# Mutating a nanobody against a DUF736 domain-containing protein

The target, a DUF736 domain-containing protein: MADLINFIRFNDNGTLAGNIAALDFDFDITGEELNSTNPKAPVYRLYGVSPRGRKIEVGGIWRQTNQSGEEYLQLTAATPSRAFRANLGKFPGQDDDDLMTVIPWS

The starting nanobody, numbered sequentially along the chain: DVQLVESGGGLVQPGGSLRLSCAASGFTFSRYHMGWFRQAPGKEREFIGAIYRGGGATYYAVSEKGRFTISRDNSKNTLYLQMNSLRPEDTAVYYCAAQRSILGLSNEGSYQYWGQGTLVTVSS

This is the structural model for those sequences.
Amino acid sequence: MADLINFIRFNDNGTLAGNIAALDFDFDITGEELNSTNPKAPVYRLYGVSPRGRKIEVGGIWRQTNQSGEEYLQLTAATPSRAFRANLGKFPGQDDDDLMTVIPWS
Amino acid sequence: DVQLVESGGGLVQPGGSLRLSCAASGFTFSRYHMGWFRQAPGKEREFIGAIYRGGGATYYAVSEKGRFTISRDNSKNTLYLQMNSLRPEDTAVYYCAAQRSILGLSNEGSYQYWGQGTLVTVSS
């Protein structure tokens, strides 16, 4: 857990913590369930921390449906260098319900 | 022993309102996403909507938008379904269900625990 990159852990209280990382960025994120009546809104809002330690909204997690009707979670976040997009996948061999991997699109 | 117990069902006139409750015990309620389903006589069980573990986010079947509201109180281990503007076609047995996975909220096969159901009859 402490050495993981590209993961999301969902907390019991409806928040989350995780990390997104690539060759050009690596930072921790937090998030919270978003209470919205808009069906296009994300289910979680995501935050990073600025260089001066300020909590900054960077993106969200959306519930999506593929062409086969199967649902998945998509993460989009701004990073200092580029927009980052990923799917969330289950983490094998552990408490998979609370821990997901961040699988970058590219 | 895991238990989900629905209550609040009954006979209601068309246009009326009803609030169902689902009391949970035997598991850590705040770790589970919760769903509501219903089954009308002679029909397959259908998804109504779900609420994420924190109580902040909800997801409704397209057909149920605007009349039904799902909420939960994690301090009381209770899930709620507020049903307004009820119609005779809402007559069904209503079930609550629980699952750990954040995926598959509309898929009854993903839910691990189920209540026994409470009957709602909408009739003159």
């Amino acid at each position: 857990m402490a050495d993981l990159i590209n993961f999301i852990r969902f907390n019991d209280n409806g928040t989350l913590a995780g990390n997104i990382a690539a060759l050009d960025f690596d930072f921790d994120i937090t998030g919270e369930e978003l209470n919205s009546t808009n069906p296009k809104a994300p289910v979680y809002r995501l935050y990073g921390v600025s260089p001066r330690g300020r909590k900054i909204e960077v993106g969200g997690i959306w519930r999506q449906t593929n062409q086969s009707g199967e649902e998945y979670l998509q993460l989009t976040a701004a990073t200092p260098s580029r927009a980052f997009r990923a799917n969330l996948g289950k983490f094998p061999g552990q408490d998979d319900d609370d821990l997901m991997t961040v699988i970058p699109w590219s | 022993d895991v238990q989900l117990v629905e209550s609040g069902g009954g006979l209601v006139q068309p246009g009326g309102s009803l609030r169902l409750s689902c009391a949970a015990s035997g598991f850590t309620f705040s770790r589970y996403h919760m769903g509501w389903f219903r089954q009308a006589p002679g029909k397959e069980r259908e998804f109504i909507g779900a609420i994420y573990r924190g109580g902040g986010a909800t997801y409704y079947a397209v057909s149920e938008k605007g009349r039904f509201t799902i909420s939960r109180d994690n301090s009381k281990n209770t899930l709620y379904l507020q049903m307004n503007s009820l119609r005779p076609e809402d007559t069904a047995v209503y079930y609550c269900a629980a699952q750990r996975s954040i995926l598959g909220l509309s898929n009854e096969g993903s839910y691990q625990y189920w209540g026994q159901g409470t009957l709602v009859t909408v009739s003159s």

All structures and binding outcomes here are computed predictions, not experimental measurements.

## Gly55Glu

The Gly55Glu variant, altered in CDR2, is predicted to bind far less avidly than the starting design. Gly55 makes a backbone hydrogen bond to target Glu33, whereas the variant cannot be placed reliably on the target. Repulsion between the two glutamates, or the loss of glycine's flexibility, may be responsible. The starting sequence remains the working design.

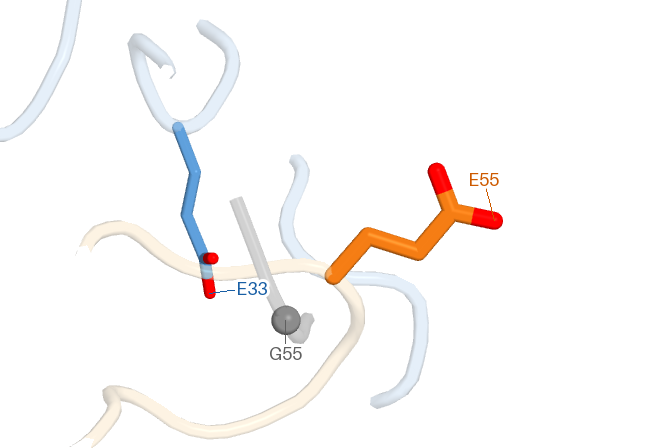
Gly55Glu laid onto the earlier design's pose near target Glu33, with the old side chain gray, the new one orange and target residues blue. Dashes in these pictures mark polar contacts in a single prediction; the text goes by what most predictions agree on, which may be fewer bonds.

## Tyr52Phe

Predicted binding after Tyr52Phe, also in CDR2, is reduced. Tyr52 rests against target Glu33 and Val43, and phenylalanine keeps both contacts while adding target Tyr44. The hydroxyl therefore seems to matter, although these contacts do not show why. Tyrosine stays.

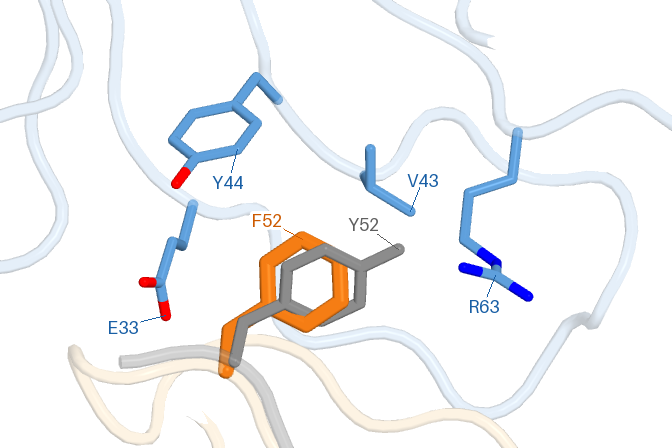
Tyr52Phe with target Glu33, Val43, Tyr44 and Arg63.

## Tyr52Ile

Following Tyr52Ile, modelled binding falls sharply. No dependable pose emerges, so there are no new contacts to compare. A short, branched side chain probably cannot replace the broad ring lying against target Glu33 and Val43. The mutation is dropped.

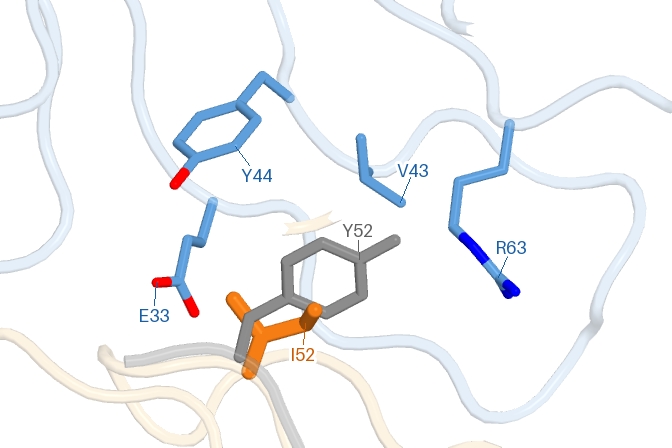
Tyr52Ile with target Glu33, Val43, Tyr44 and Arg63.

## Ser30Ala

With Ser30Ala in CDR1, the binder is expected to grip the target about the same. Both serine and alanine only graze target Asp12, which suggests that the hydroxyl does little at this edge of the interface. The working design keeps serine.

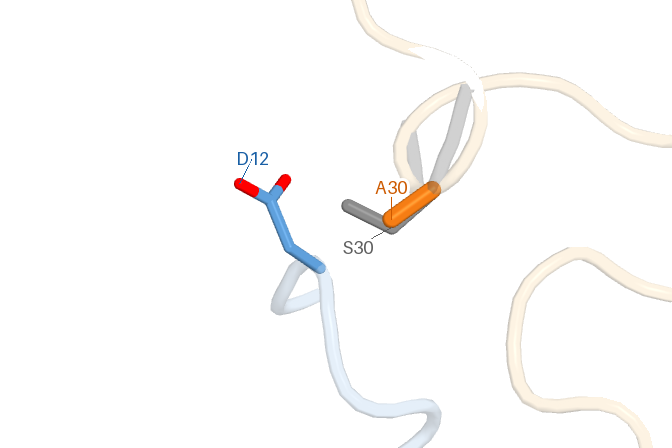
Ser30Ala with target Asp12.

## His33Tyr

The His33Tyr variant is predicted to bind more avidly than the working design. The binder's His33, in CDR1, has no lasting contact with the target, while the longer tyrosine just reaches target Phe10 and Tyr44.

Its neighbours change too. Binder Tyr52 now packs against target Tyr44, and binder Arg53 trades packing on target Asp12 for Phe10 while gaining a backbone hydrogen bond to target Glu33. The larger ring may thus help mainly by settling CDR2 against the target. His33Tyr is carried forward.

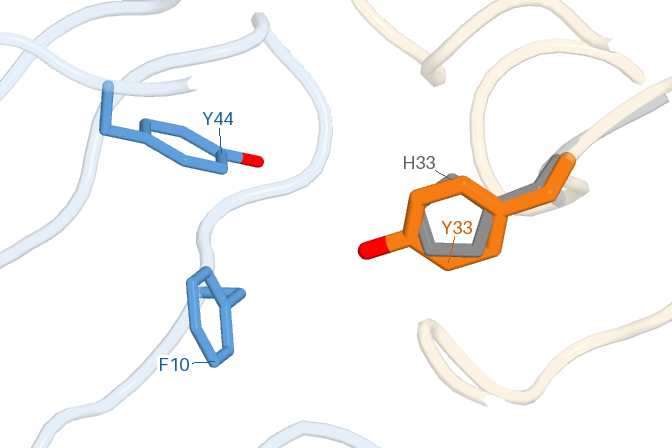
His33Tyr with target Phe10 and Tyr44.

## Arg53Lys

Computed binding after Arg53Lys in CDR2 is greatly improved. Arginine forms salt bridges with target Asp12 and Asp98, packs against Phe10, and hydrogen-bonds to the backbone of target Phe10 and Asn11. Its own backbone bonds to target Glu33.

Lysine preserves all of this except the bond to Asn11, so the contacts alone do not explain the gain. Its compact charged tip may fit between the two aspartates more easily than arginine's wide guanidinium group. Lys53 joins the working design.

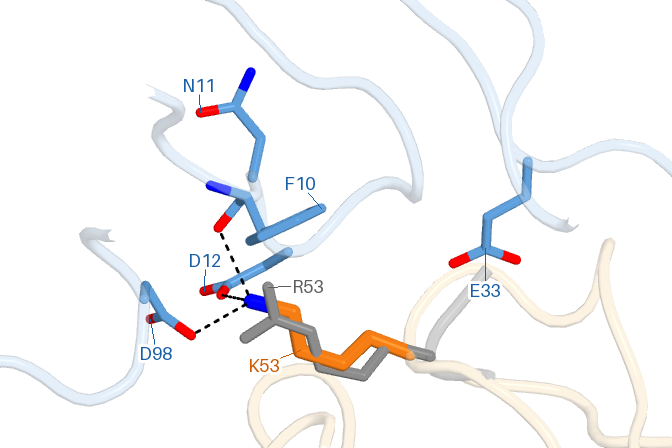
Arg53Lys with target Phe10, Asn11, Asp12, Glu33 and Asp98.

## Gly55Pro

Following Gly55Pro, predicted binding is reduced. Proline packs against target Asn13 and Gly14, but it has no amide hydrogen to donate, and glycine's bond to target Glu33 disappears. Binder Lys53 and Gly54 also lose their bonds to Glu33, and binder Gly56 loses its backbone pairing with target Asn35.

New contacts from binder Tyr52 to target Arg63 and from binder Leu103 to target Gly89 apparently fail to compensate. Gly55 stays.

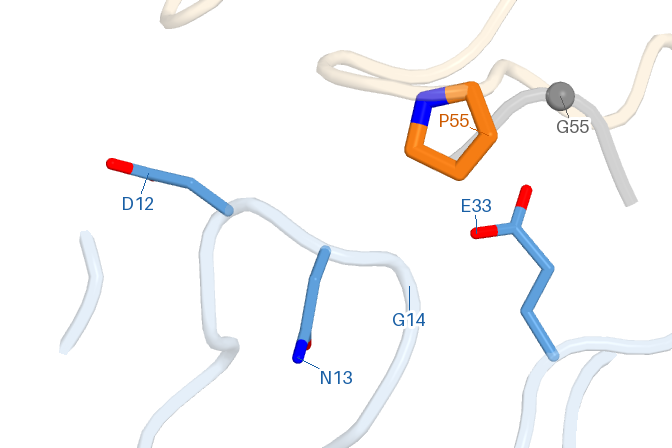
Gly55Pro with target Asp12, Asn13, Gly14 and Glu33.

## Gly54Ser

With Gly54Ser in CDR2, the modelled grip is much worse. Glycine's backbone hydrogen bond to target Glu33 gives way to a side-chain bond, and serine leans on target Asn13. Meanwhile, binder Arg31, Tyr52 and Lys53 lose their packing against target Asp12, Val43 and Phe10, respectively. Even a small side chain here seems to unseat the surrounding residues, and glycine is retained.

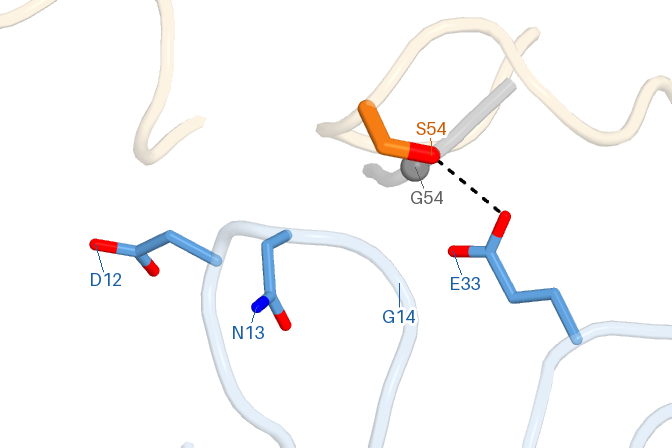
Gly54Ser with target Asp12, Asn13, Gly14 and Glu33.

## Tyr52His

The Tyr52His variant is expected to bind less avidly than the working design. Histidine still packs against target Glu33 and Val43 and adds a hydrogen bond to Arg63, but it loses target Tyr44. Hydrogen bonds from binder Lys53 to target Glu33 and from binder Tyr59 to target Arg63 also go.

Other contacts form around target Arg63 and Glu71, yet the smaller, more polar ring probably fills this site less well. Tyr52 remains.

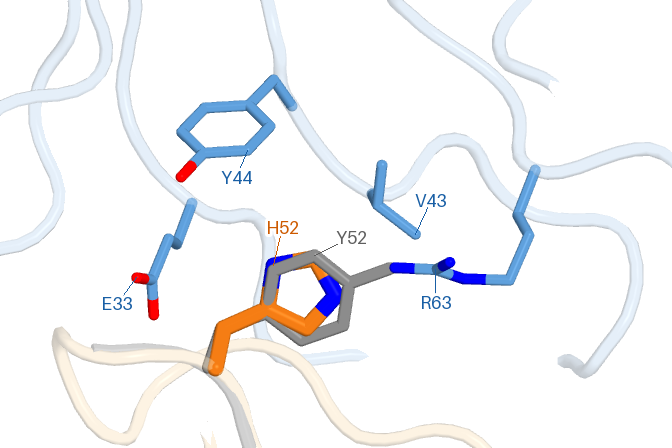
Tyr52His with target Glu33, Val43, Tyr44 and Arg63.

## Ala57Ile

Predicted binding after Ala57Ile in CDR2 is greatly reduced. Both residues pack against target Glu33 and Val43. With isoleucine, however, binder positions 53, 55 and 57 lose their backbone bonds to Glu33, and Gly56 loses its bond to target Asn35, although Tyr52 gains one to target Arg63. The branched side chain likely pries the loop away from the glutamate. Alanine is kept.

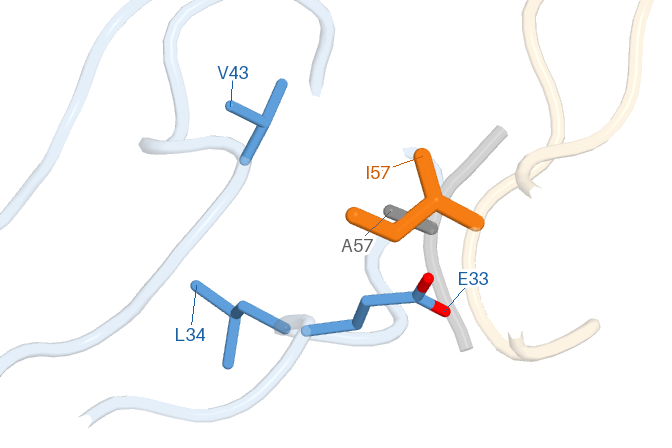
Ala57Ile with target Glu33, Leu34 and Val43.

## Lys53Phe

Following Lys53Phe, computed binding drops steeply. The ring lies against target Asn11, Asp12 and Asp98, and the backbone bond to target Glu33 survives. Gone are both salt bridges and lysine's contacts with target Phe10. Covering two carboxylates with a nonpolar ring leaves them without lysine's countercharge, a plausible reason for the loss. Lys53 stays.

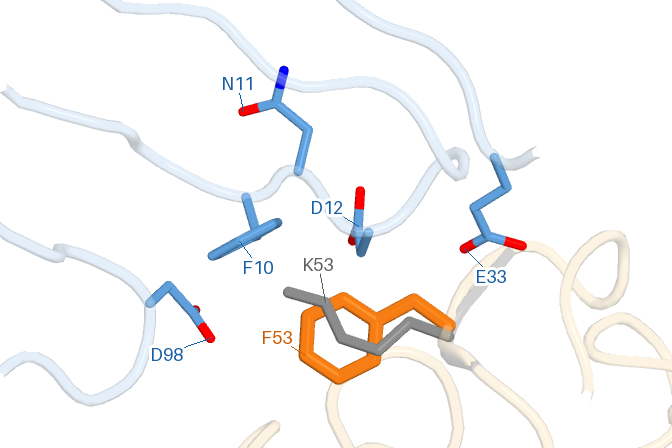
Lys53Phe with target Phe10, Asn11, Asp12, Glu33 and Asp98.

## Gly54His

With Gly54His, the binder is predicted to hold the target far less well. Histidine packs against target Asn13 and Gly14 but gives up glycine's bond to target Glu33. Next door, Lys53 loses both its packing against target Phe10 and its backbone bond to Glu33. As with serine, added bulk appears to disturb this neighbour, and the variant is set aside.

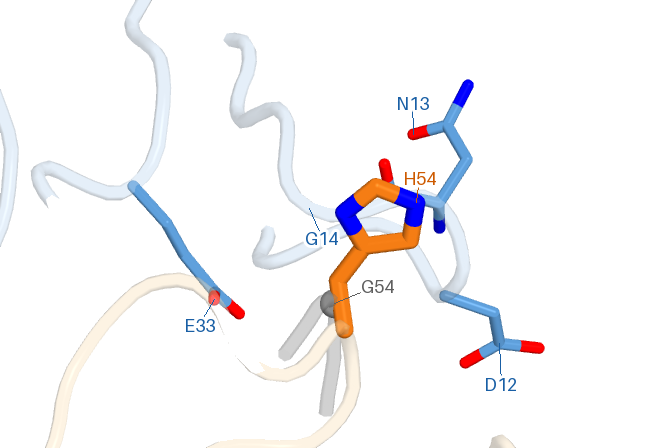
Gly54His with target Asp12, Asn13, Gly14 and Glu33.

## Gly104Asn

The Gly104Asn variant, altered in CDR3, is expected to bind about as well as the working design. Glycine makes a backbone hydrogen bond to target Glu71, whereas asparagine only brushes Glu71 and Arg63.

Binder Tyr52 and Ile102 gain hydrogen bonds to target Arg63, and binder Tyr59 exchanges its own bond there for packing against Glu71. Binder Leu103 loses its packing against target Tyr72. Gains and losses seem to cancel, and the mutation is not adopted.

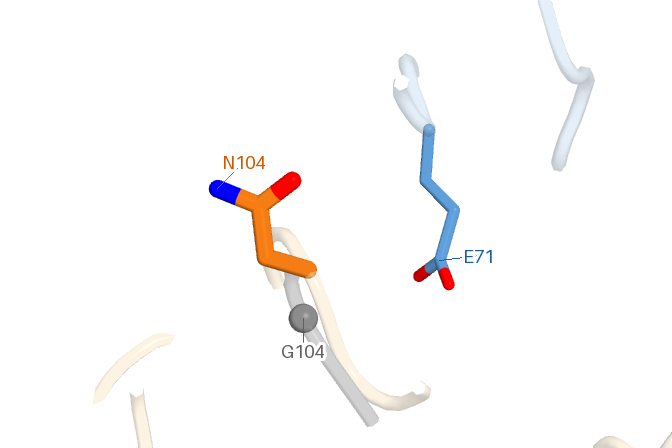
Gly104Asn with target Glu71.

## Tyr52Gln

Modelled binding after Tyr52Gln is much weaker. Where tyrosine packs against target Glu33, Val43 and Tyr44, glutamine makes only glancing contact. Binder Ala57 loses its packing too, and Lys53 its bond to target Glu33, although CDR3 gains contacts with target Arg63. Both nonaromatic replacements cost more than the aromatic ones, suggesting that a ring supports this part of CDR2. Tyrosine is retained.

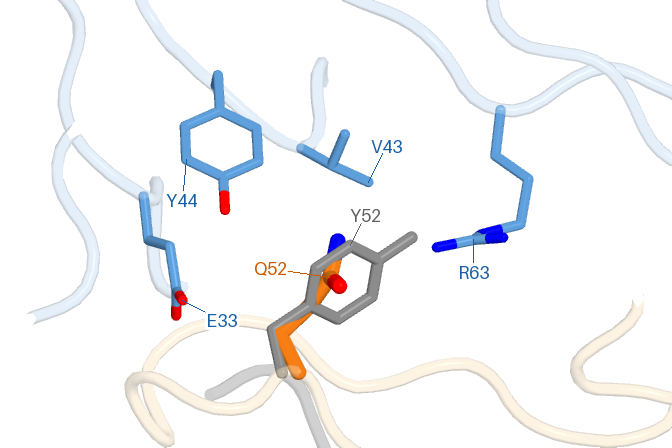
Tyr52Gln with target Glu33, Val43, Tyr44 and Arg63.

## Gly54Tyr

Following Gly54Tyr, predicted binding is greatly reduced. Tyrosine preserves the backbone bond to target Glu33 and adds packing against target Asn13 and Gly14. Yet binder Lys53 again loses its packing against target Phe10 and its bond to Glu33. A residue can gain contacts of its own while apparently costing a neighbour more valuable ones. Gly54 stays.

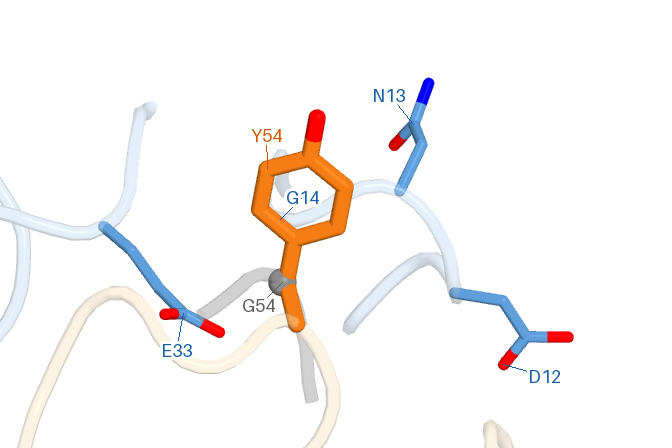
Gly54Tyr with target Asp12, Asn13, Gly14 and Glu33.

## Gly104Gln

With Gly104Gln, the binder is predicted to grip the target better. Glycine bonds to target Glu71 through its own backbone, while glutamine uses its side chain to reach the backbone of Glu71. Binder Tyr52, Tyr59 and Ile102 change contacts as they do with asparagine, and Leu103 stops packing against target Tyr72 and Leu73.

Since asparagine produces similar shifts without benefit, the likely difference is glutamine's extra methylene, which may bring its amide within bonding distance. Gln104 enters the working design.

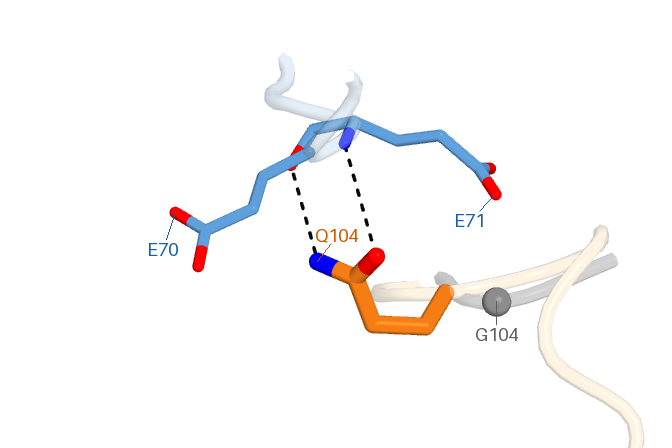
Gly104Gln with target Glu70 and Glu71.

## Gly54Lys

The Gly54Lys variant is expected to bind less avidly than the working design. Its backbone still bonds to target Glu33, but the new charge finds no salt bridge. Binder Gly56 loses its bond to target Asn35, and Lys53 no longer packs against target Phe10. That last loss accompanies every replacement of Gly54, hinting at a shared cause. Glycine is kept.

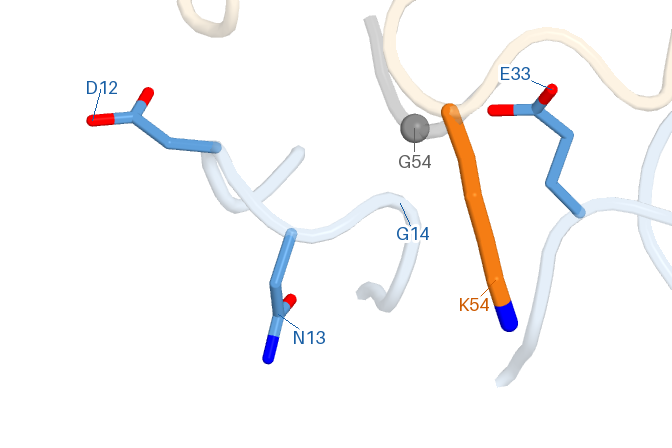
Gly54Lys with target Asp12, Asn13, Gly14 and Glu33.

## Ala57Ser

Computed binding after Ala57Ser is essentially unchanged. Serine keeps alanine's contacts with target Glu33 and Val43 and adds hydrogen bonds to the backbone of target Leu34 and Val43. The bond between binder Gly56 and target Asn35 is lost, perhaps offsetting them. The site seems to tolerate a small polar residue, but the working design keeps alanine.

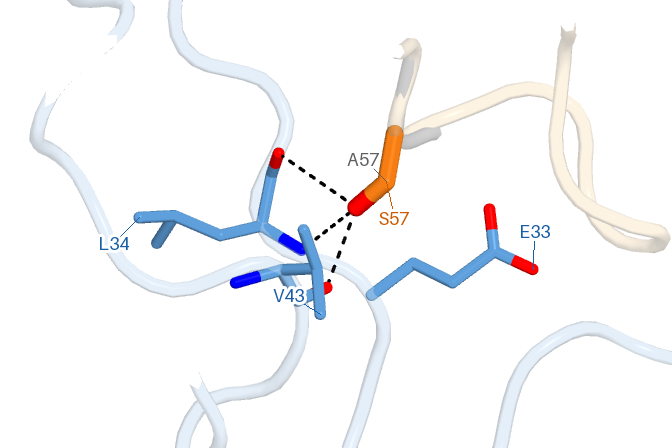
Ala57Ser with target Glu33, Leu34 and Val43.

## His33Tyr + Arg53Lys + Gly104Gln

The best design carries His33Tyr + Arg53Lys + Gly104Gln. It is predicted to bind far better than the starting nanobody, and its interface is modelled with confidence.

Its sequence: DVQLVESGGGLVQPGGSLRLSCAASGFTFSRYYMGWFRQAPGKEREFIGAIYKGGGATYYAVSEKGRFTISRDNSKNTLYLQMNSLRPEDTAVYYCAAQRSILQLSNEGSYQYWGQGTLVTVSS

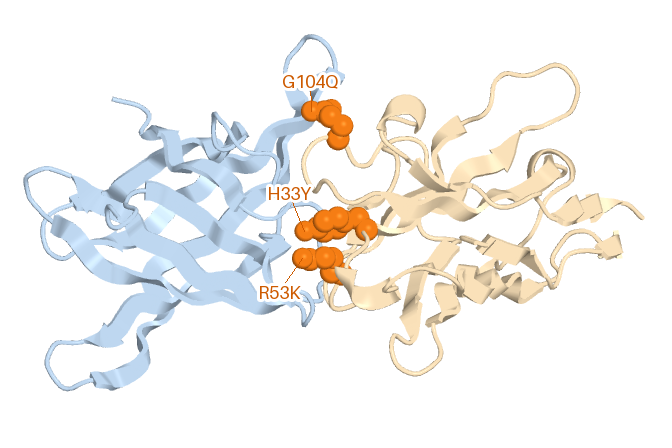
The whole final complex, with the target pale blue, the binder pale orange and the side chains of His33Tyr + Arg53Lys + Gly104Gln as orange spheres.

## What this target wants from a binder

The predictions favor a CDR2 whose backbone, from position 53 to 57, gathers around target Glu33. This calls for glycine at 54 and 55 and a small residue, alanine or serine, at 57. Binder position 53 does best with a positive charge between target Asp12 and Asp98, with lysine well ahead of arginine. Tyrosine is preferred at binder position 52, against target Glu33, Val43 and Tyr44, and at binder position 33, near target Phe10 and Tyr44.

In CDR3, the predictions favor glutamine at 104, reaching the backbone of target Glu71. Binder Arg100 pairs with target Asp98, while Ile102 and Leu103 supply nonpolar packing around target Met100, though no variant tests these positions.

The changes to avoid, by these predictions, are side chains at binder positions 54 and 55, bulk at 57, a nonpolar ring at 53, and replacing Tyr52, especially with a nonaromatic residue.